# A nanobody against proteic killer suppression protein

The target is the proteic killer suppression protein of Pseudoxanthomonas winnipegensis. The site is a largely nonpolar stretch of its chain, running from a helix into a loop.

Target sequence: MHITFADAQVRDLCEKSRAAKRHLGDDAAAILHSRLSDLSVAEGIEELPFVISMSGPEKGTIALQDGWLIECTFSSGEPGKPVKGVKIDRIRLHE

Starting binder, a nanobody (VHH) of 125 residues: QVQLVETGGGLVQAGGSLRLSCAASGRTSSVKSMAWFRQAPGTEREFVALILSFGGPNYADSVKGRFVISRDNDKNMAYLQMNSLKSEDTAIYYCGALKENIIGLVHRLELYDYWGQGTQVTVSS

Modelled complex:
Amino acid sequence: MHITFADAQVRDLCEKSRAAKRHLGDDAAAILHSRLSDLSVAEGIEELPFVISMSGPEKGTIALQDGWLIECTFSSGEPGKPVKGVKIDRIRLHE
Amino acid sequence: QVQLVETGGGLVQAGGSLRLSCAASGRTSSVKSMAWFRQAPGTEREFVALILSFGGPNYADSVKGRFVISRDNDKNMAYLQMNSLKSEDTAIYYCGALKENIIGLVHRLELYDYWGQGTQVTVSS
């Protein structure tokens, strides 16, 4: 599916290995990039090899490691069709 | 502390339709996702459909376009409308429930917190 980012800081964490490692630690950064790779090649949510916790019709969270998680928003390219895109809203520690 | 009871199974001709119901009772406020699985003799229980507490139905490829999952949260009910039935749809159908609204890996039986006893669906030629 197509991946977008809410802002430049989120994009930096998702695209720059050193920034992710510094902010999240090595293990969570590796899982972050693994999740993003799986999202990018998936044609639908049911193809994903990980659990997504849904808090609304389009809003989900993906657990990383060491208490970090991805907040994201899914979007359809066509009404009544599978999810076509995901926006990475924030990467944060679990409360 | 949640009980699930399936109803609506039976014998139906190929090409016909059937509607299954799953009633949840007990601590139903903990029930978030509801799902249908099925098991034919000599096979493992396989995913059919799932619906989150706020909607968002998901289907196995083998039933897409033929089956419709729905729910009534006020009555703590989930439904499976099965249309264009085929002989390969013959199975025991089980209702499952999760304490969380999750997607992904939902085909894995180990994720489910509650199971019903099952209802038989038989599709004859």

All structures and binding outcomes described here are computed, not measured. Numbering is sequential along each chain and follows no antibody scheme.

At the start, the binder's CDR3 loop lies along target Pro49 to Met54, its CDR2 loop covers Met54 to Pro57, and its framework Lys64 forms a salt bridge with target Glu46. Each trial makes one mutation in the reference, meaning the best design so far.

## Trial 1: p.Phe54His

With p.Phe54His, the nanobody is predicted to bind more loosely than the reference. Binder Phe54, in CDR2, rests against target Met54, Ser55, Gly56 and Pro57. The variant cannot be placed reliably, but histidine's smaller, more polar ring plausibly covers this patch less well.

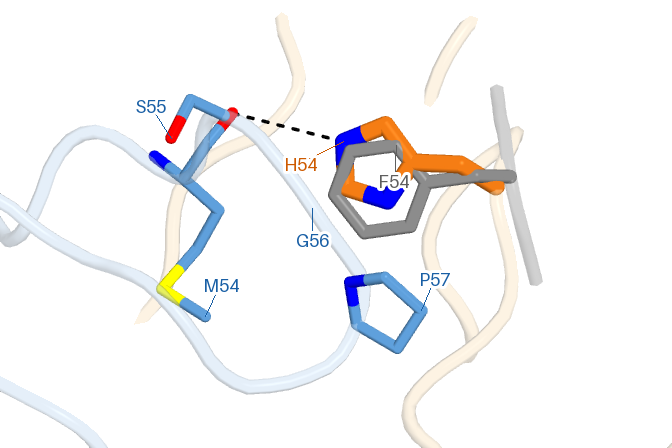
Binder p.Phe54His, with the old side chain in gray, the new in orange, and target Met54 to Pro57 in blue. Here and below, any dashes link polar atoms that lie close in one sampled model; a bond that most other predictions lack is treated as absent in the text.

## Trial 2: p.Phe54Asn

Introduced into the reference, p.Phe54Asn produces a predicted loss in binding. A short polar amide replaces the ring that spans target Met54 to Pro57. Its contacts are uncertain, and lost nonpolar surface is a likely cost.

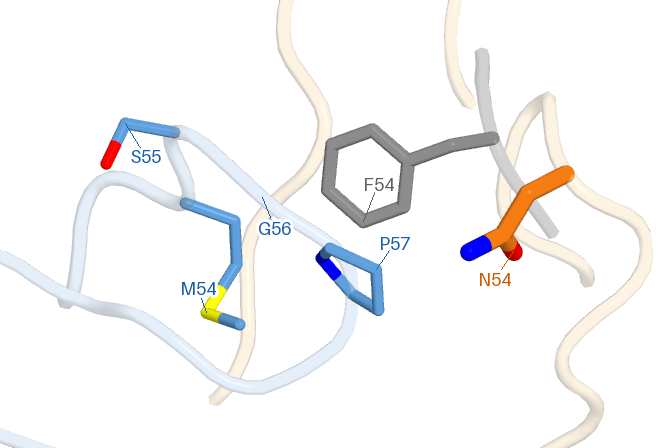
Binder p.Phe54Asn beside target Met54, Ser55, Gly56 and Pro57.

## Trial 3: p.Ile103Pro

Consider p.Ile103Pro: computed affinity is lowered. Binder Ile103, in CDR3, nestles among target Ile45, Ile52 and Met54 and makes a backbone hydrogen bond with Ile52. No dependable pose emerges for the variant. Proline lacks an amide hydrogen and has less reach, so it could disturb both backbone pairing and packing.

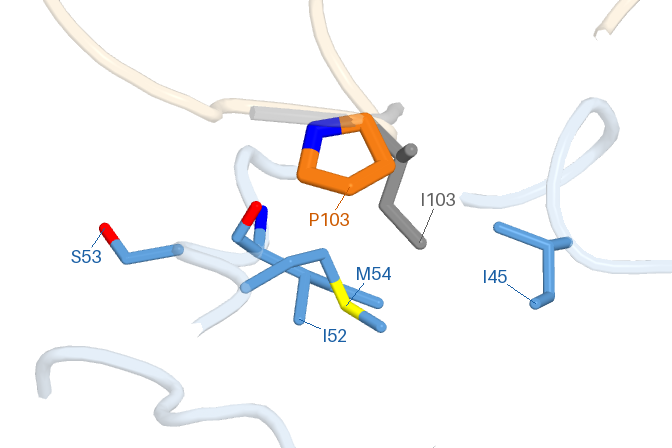
Binder p.Ile103Pro, laid onto the earlier design's pose, with target Ile45, Ile52, Ser53 and Met54.

## Trial 4: p.Phe54Ser

The binder carrying p.Phe54Ser is expected to hold the target more loosely. Its placement is unresolved, but serine is probably too small and polar to replace the ring's broad contact with target Met54 to Pro57.

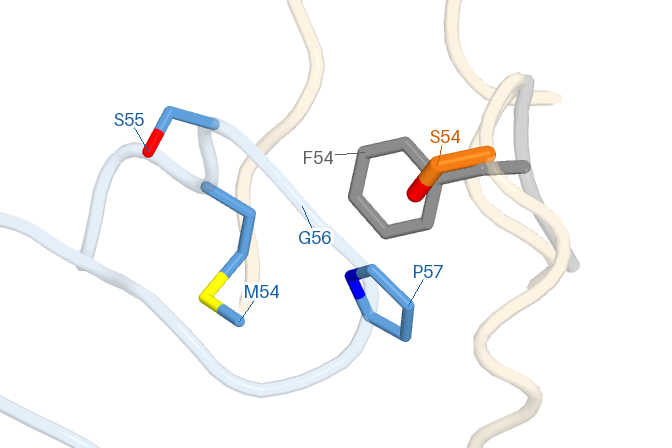
Binder p.Phe54Ser with target Met54 to Pro57.

## Trial 5: p.Leu52Asp

In the reference, p.Leu52Asp causes a loss in modelled binding. Binder Leu52, in CDR2, leans on target Met54. The new geometry is uncertain, though a carboxylate, which is costly to remove from water, would be a poor partner for methionine.

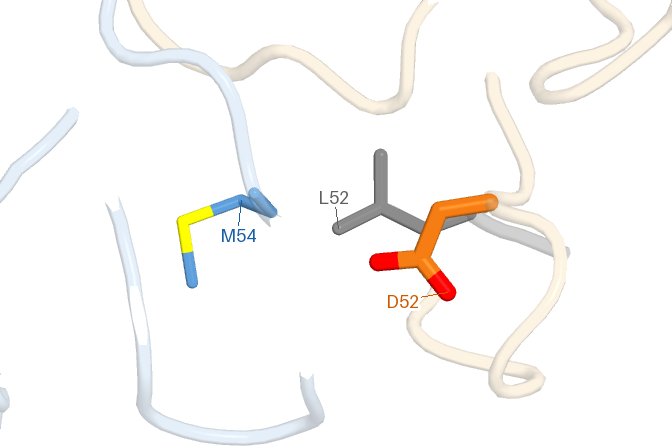
Binder p.Leu52Asp near target Met54.

## Trial 6: p.Phe54Tyr

With p.Phe54Tyr, predicted affinity is raised. Tyrosine keeps the ring's contact with target Gly56 and Pro57 and adds a hydrogen bond to the Gly56 backbone, while giving up packing against Met54 and Ser55. Elsewhere, binder Glu100 gains a hydrogen bond to target Ser53, binder Leu52 leaves target Met54, and the salt bridge from binder Lys64 opens. The new hydrogen bonds may outweigh these losses. The mutation is carried forward.

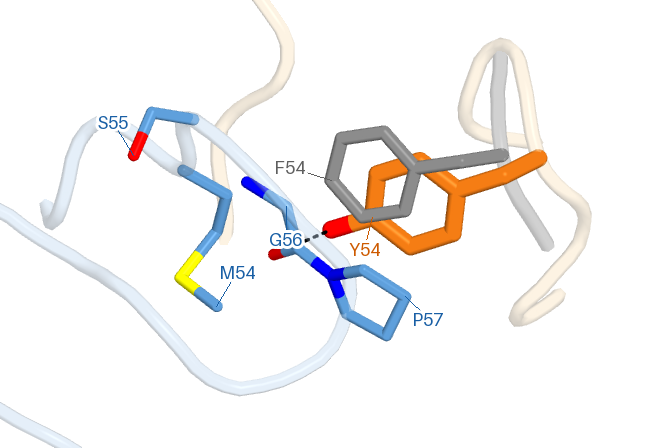
Binder p.Phe54Tyr alongside target Met54 to Pro57.

## Trial 7: p.Gly104Pro

With p.Gly104Pro, the nanobody is predicted to bind far more loosely. Binder Gly104, in CDR3, only grazes target Ile45, Leu48 and Phe50, and the variant has no trustworthy pose. Glycine may permit a backbone shape that positions its neighbours and that proline's ring forbids.

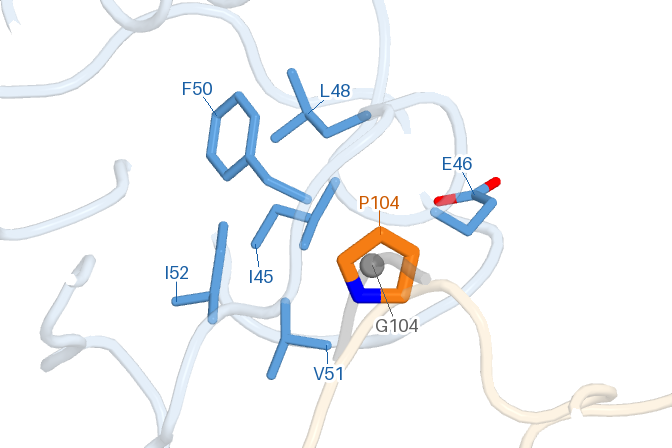
Binder p.Gly104Pro with target Ile45, Glu46, Leu48 and Phe50 to Ile52.

## Trial 8: p.Glu100Asp

Introducing p.Glu100Asp produces a large loss in computed binding. Binder Glu100, in CDR3, hydrogen-bonds to target Ser53. Aspartate holds the same charge closer to the backbone, where it might fall short of the serine or unsettle the loop. With the variant's placement in doubt, the size of the loss remains unexplained.

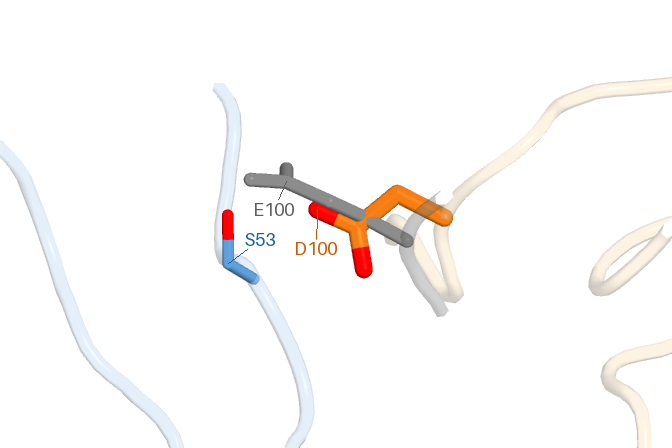
Binder p.Glu100Asp near target Ser53.

## Trial 9: p.Leu105Glu

Take p.Leu105Glu: relative to the reference, expected affinity is lowered. Binder Leu105, in CDR3, lies against target Pro49 and Phe50 and shares a backbone hydrogen bond with Phe50. Glutamate's contacts cannot be assigned, but its charge probably suits these nonpolar rings poorly.

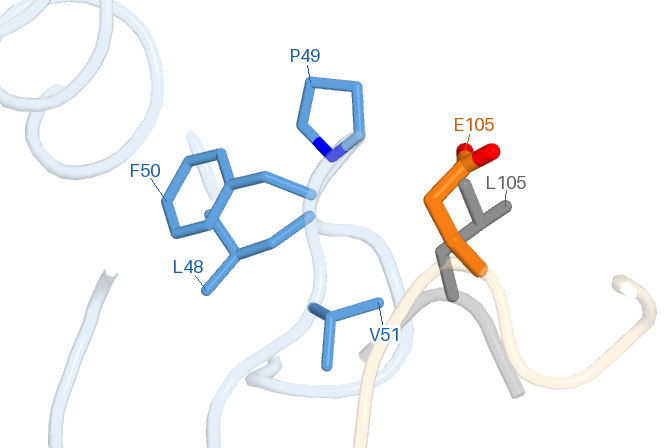
Binder p.Leu105Glu beside target Leu48, Pro49, Phe50 and Val51.

## Trial 10: p.Ile102Glu

The p.Ile102Glu variant is modelled as binding much more loosely. Binder Ile102, in CDR3, makes hydrophobic contact with target Val51. No reliable arrangement is found for the variant, whose glutamate would offer the valine a charge it cannot compensate.

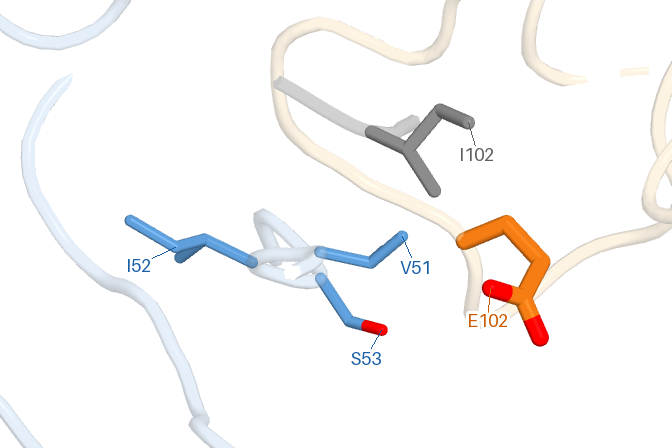
Binder p.Ile102Glu, superposed on the earlier design's pose, with target Val51, Ile52 and Ser53.

## Trial 11: p.Ile102Gly

Placed in the reference, p.Ile102Gly brings a large predicted loss in binding. It removes the side chain that meets target Val51 and makes the backbone more flexible. Either effect could matter, and the bound geometry is too uncertain to separate them.

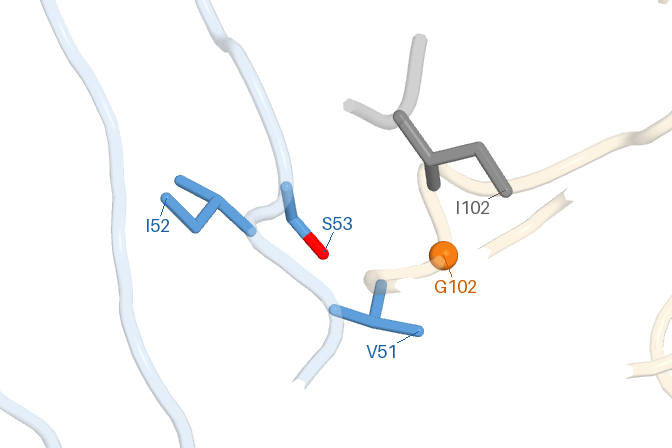
Binder p.Ile102Gly, laid onto the earlier design's pose, with target Val51 to Ser53.

## Trial 12: p.Leu105Ala

Consider p.Leu105Ala: computed affinity is greatly raised. Like leucine, alanine sits against target Pro49 and Phe50 and keeps the backbone hydrogen bond with Phe50, so the contacts alone do not explain the gain. Perhaps a methyl group supplies enough packing while letting the backbones settle together more easily. Ala105 joins Tyr54 in the reference.

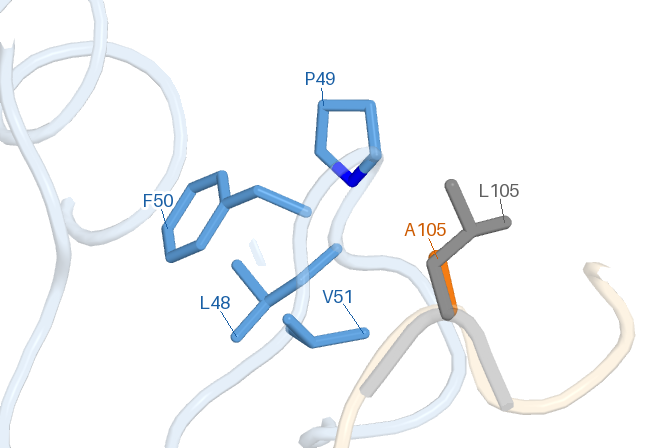
Binder p.Leu105Ala with target Leu48 to Val51.

## Trial 13: p.Ala105Gly

With p.Ala105Gly, the nanobody is expected to bind far more loosely. Alanine's packing against target Pro49 and Phe50 disappears along with its backbone hydrogen bond, and glycine merely brushes Leu48, Phe50 and Val51. The methyl group appears to matter, whether as a contact or as a restraint on the loop.

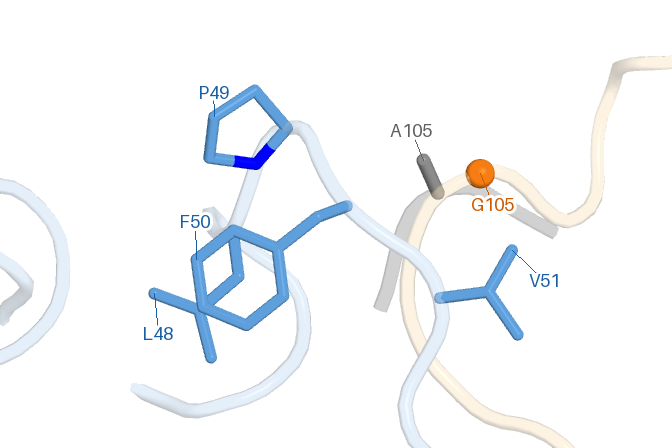
Binder p.Ala105Gly beside target Leu48 to Val51.

## Trial 14: p.Ala105Arg

Introduced into the reference, p.Ala105Arg produces a steep loss in predicted binding. A long, charged side chain replaces the methyl at target Pro49 and Phe50. The resulting pose is unclear, but a mismatch with this nonpolar surface would agree with the glutamate result.

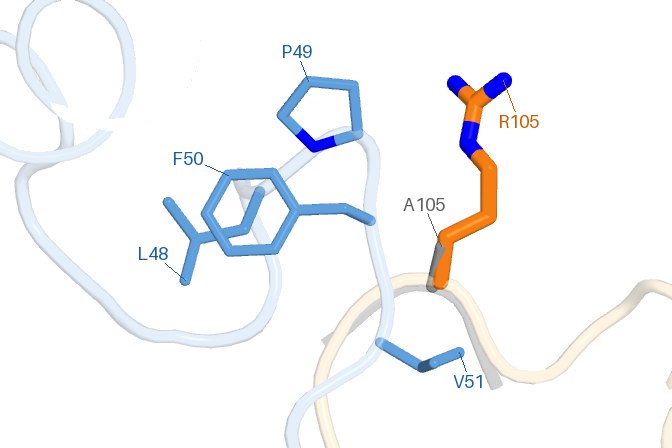
Binder p.Ala105Arg near target Leu48 to Val51.

## Trial 15: p.Glu100Leu

For p.Glu100Leu, modelled affinity is lowered. Leucine's side chain cannot make glutamate's hydrogen bond to target Ser53 and scarcely reaches that residue. This may contribute, although the larger loss with aspartate suggests that side-chain shape matters as well as polarity.

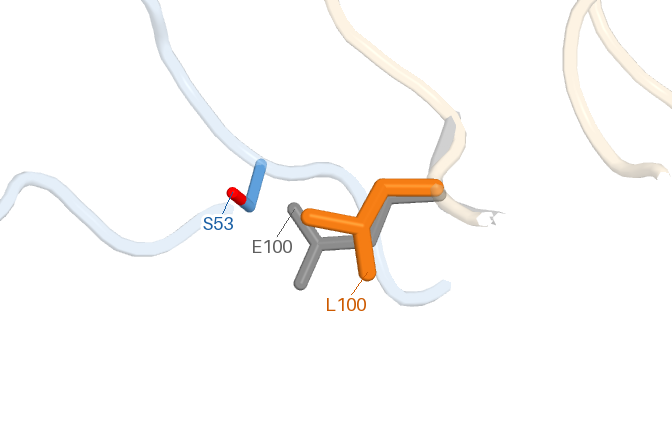
Binder p.Glu100Leu with target Ser53.

## Trial 16: p.Ile102Leu

The binder carrying p.Ile102Leu is predicted to hold the target more tightly. In the current reference, binder Ile102 makes only glancing contact with target Val51, Ile52 and Ser53, whereas leucine settles against Val51 and Ser53. Moving the branch one carbon outward seems to improve the fit, even though binder Glu100 loses its hydrogen bond to target Ser53. The mutation is carried forward.

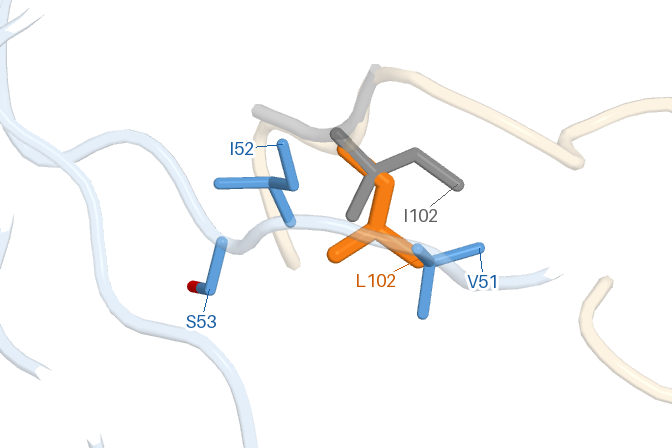
Binder p.Ile102Leu alongside target Val51, Ile52 and Ser53.

## Trial 17: p.Tyr54Arg

Introducing p.Tyr54Arg causes a large loss in computed binding. Binder Tyr54 covers target Gly56 and Pro57 and hydrogen-bonds to the Gly56 backbone. The variant cannot be positioned with confidence. Arginine can donate hydrogen bonds, but its flexible, charged chain is probably a poor substitute for the ring.

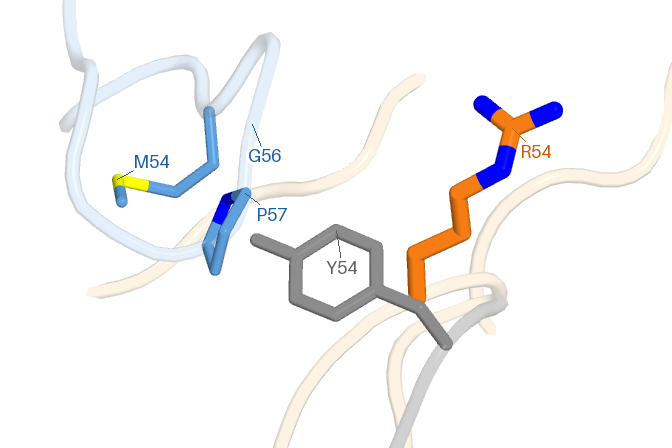
Binder p.Tyr54Arg with target Met54, Gly56 and Pro57.

## Trial 18: p.Tyr54Phe

Take p.Tyr54Phe: predicted affinity is neither appreciably raised nor lowered. Phenylalanine gives up the hydrogen bond, stays against target Gly56 and Pro57, and regains contact with Met54. These changes may offset each other, and tyrosine's earlier advantage seems to depend on the surrounding sequence. The reference keeps Tyr54.

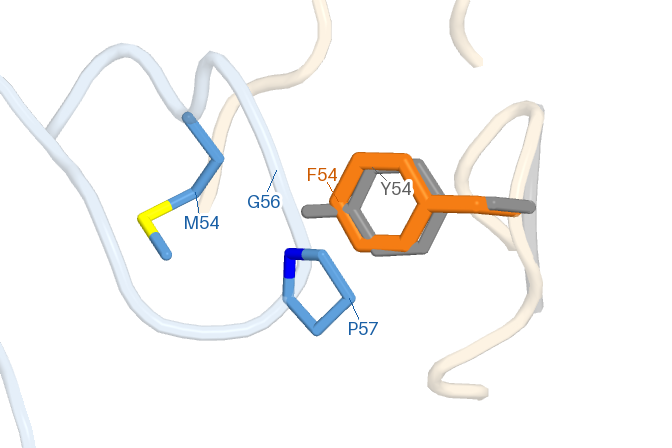
Binder p.Tyr54Phe beside target Met54, Gly56 and Pro57.

## The final design: p.Phe54Tyr + p.Ile102Leu + p.Leu105Ala

The best design overall combines these three mutations. It is predicted to bind far better than the starting nanobody, and its interface is modelled with confidence.

Final sequence: QVQLVETGGGLVQAGGSLRLSCAASGRTSSVKSMAWFRQAPGTEREFVALILSYGGPNYADSVKGRFVISRDNDKNMAYLQMNSLKSEDTAIYYCGALKENLIGAVHRLELYDYWGQGTQVTVSS

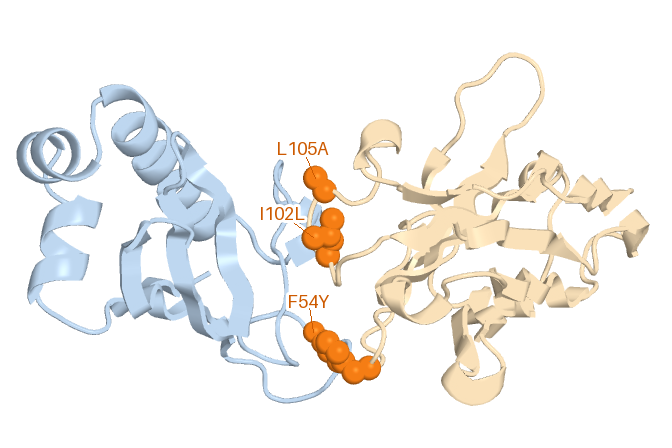
The whole final complex, with the target in pale blue, the binder in pale orange, and side chains that differ from the start as orange spheres.

## What this target wants from a binder

The predictions favor a CDR3 that pairs backbone to backbone with the target loop: binder Asn101, Ile103 and Ala105 hydrogen-bond to target Met54, Ile52 and Phe50, respectively. Nonpolar side chains of suitable shape complete the fit. Of those tried, leucine does best at binder position 102, against target Val51 and Ser53, and alanine at 105, against Pro49 and Phe50. Binder Ile103 meets target Ile45, Ile52 and Met54.

In CDR2, the predictions favor tyrosine or phenylalanine at position 54, over target Gly56 and Pro57. Binder Leu111 also contacts target Val51, and the salt bridge from binder Lys64 to target Glu46 is present again in the final model, though no trial tests either position. Glutamate is preferred to aspartate or leucine at binder position 100, even though its hydrogen bond appears dispensable.

On the binder, the predictions disfavor histidine, asparagine, serine or arginine at 54, acidic residues at 52 and 102, either charge at 105, proline at 103 or 104, and glycine at 102 or 105.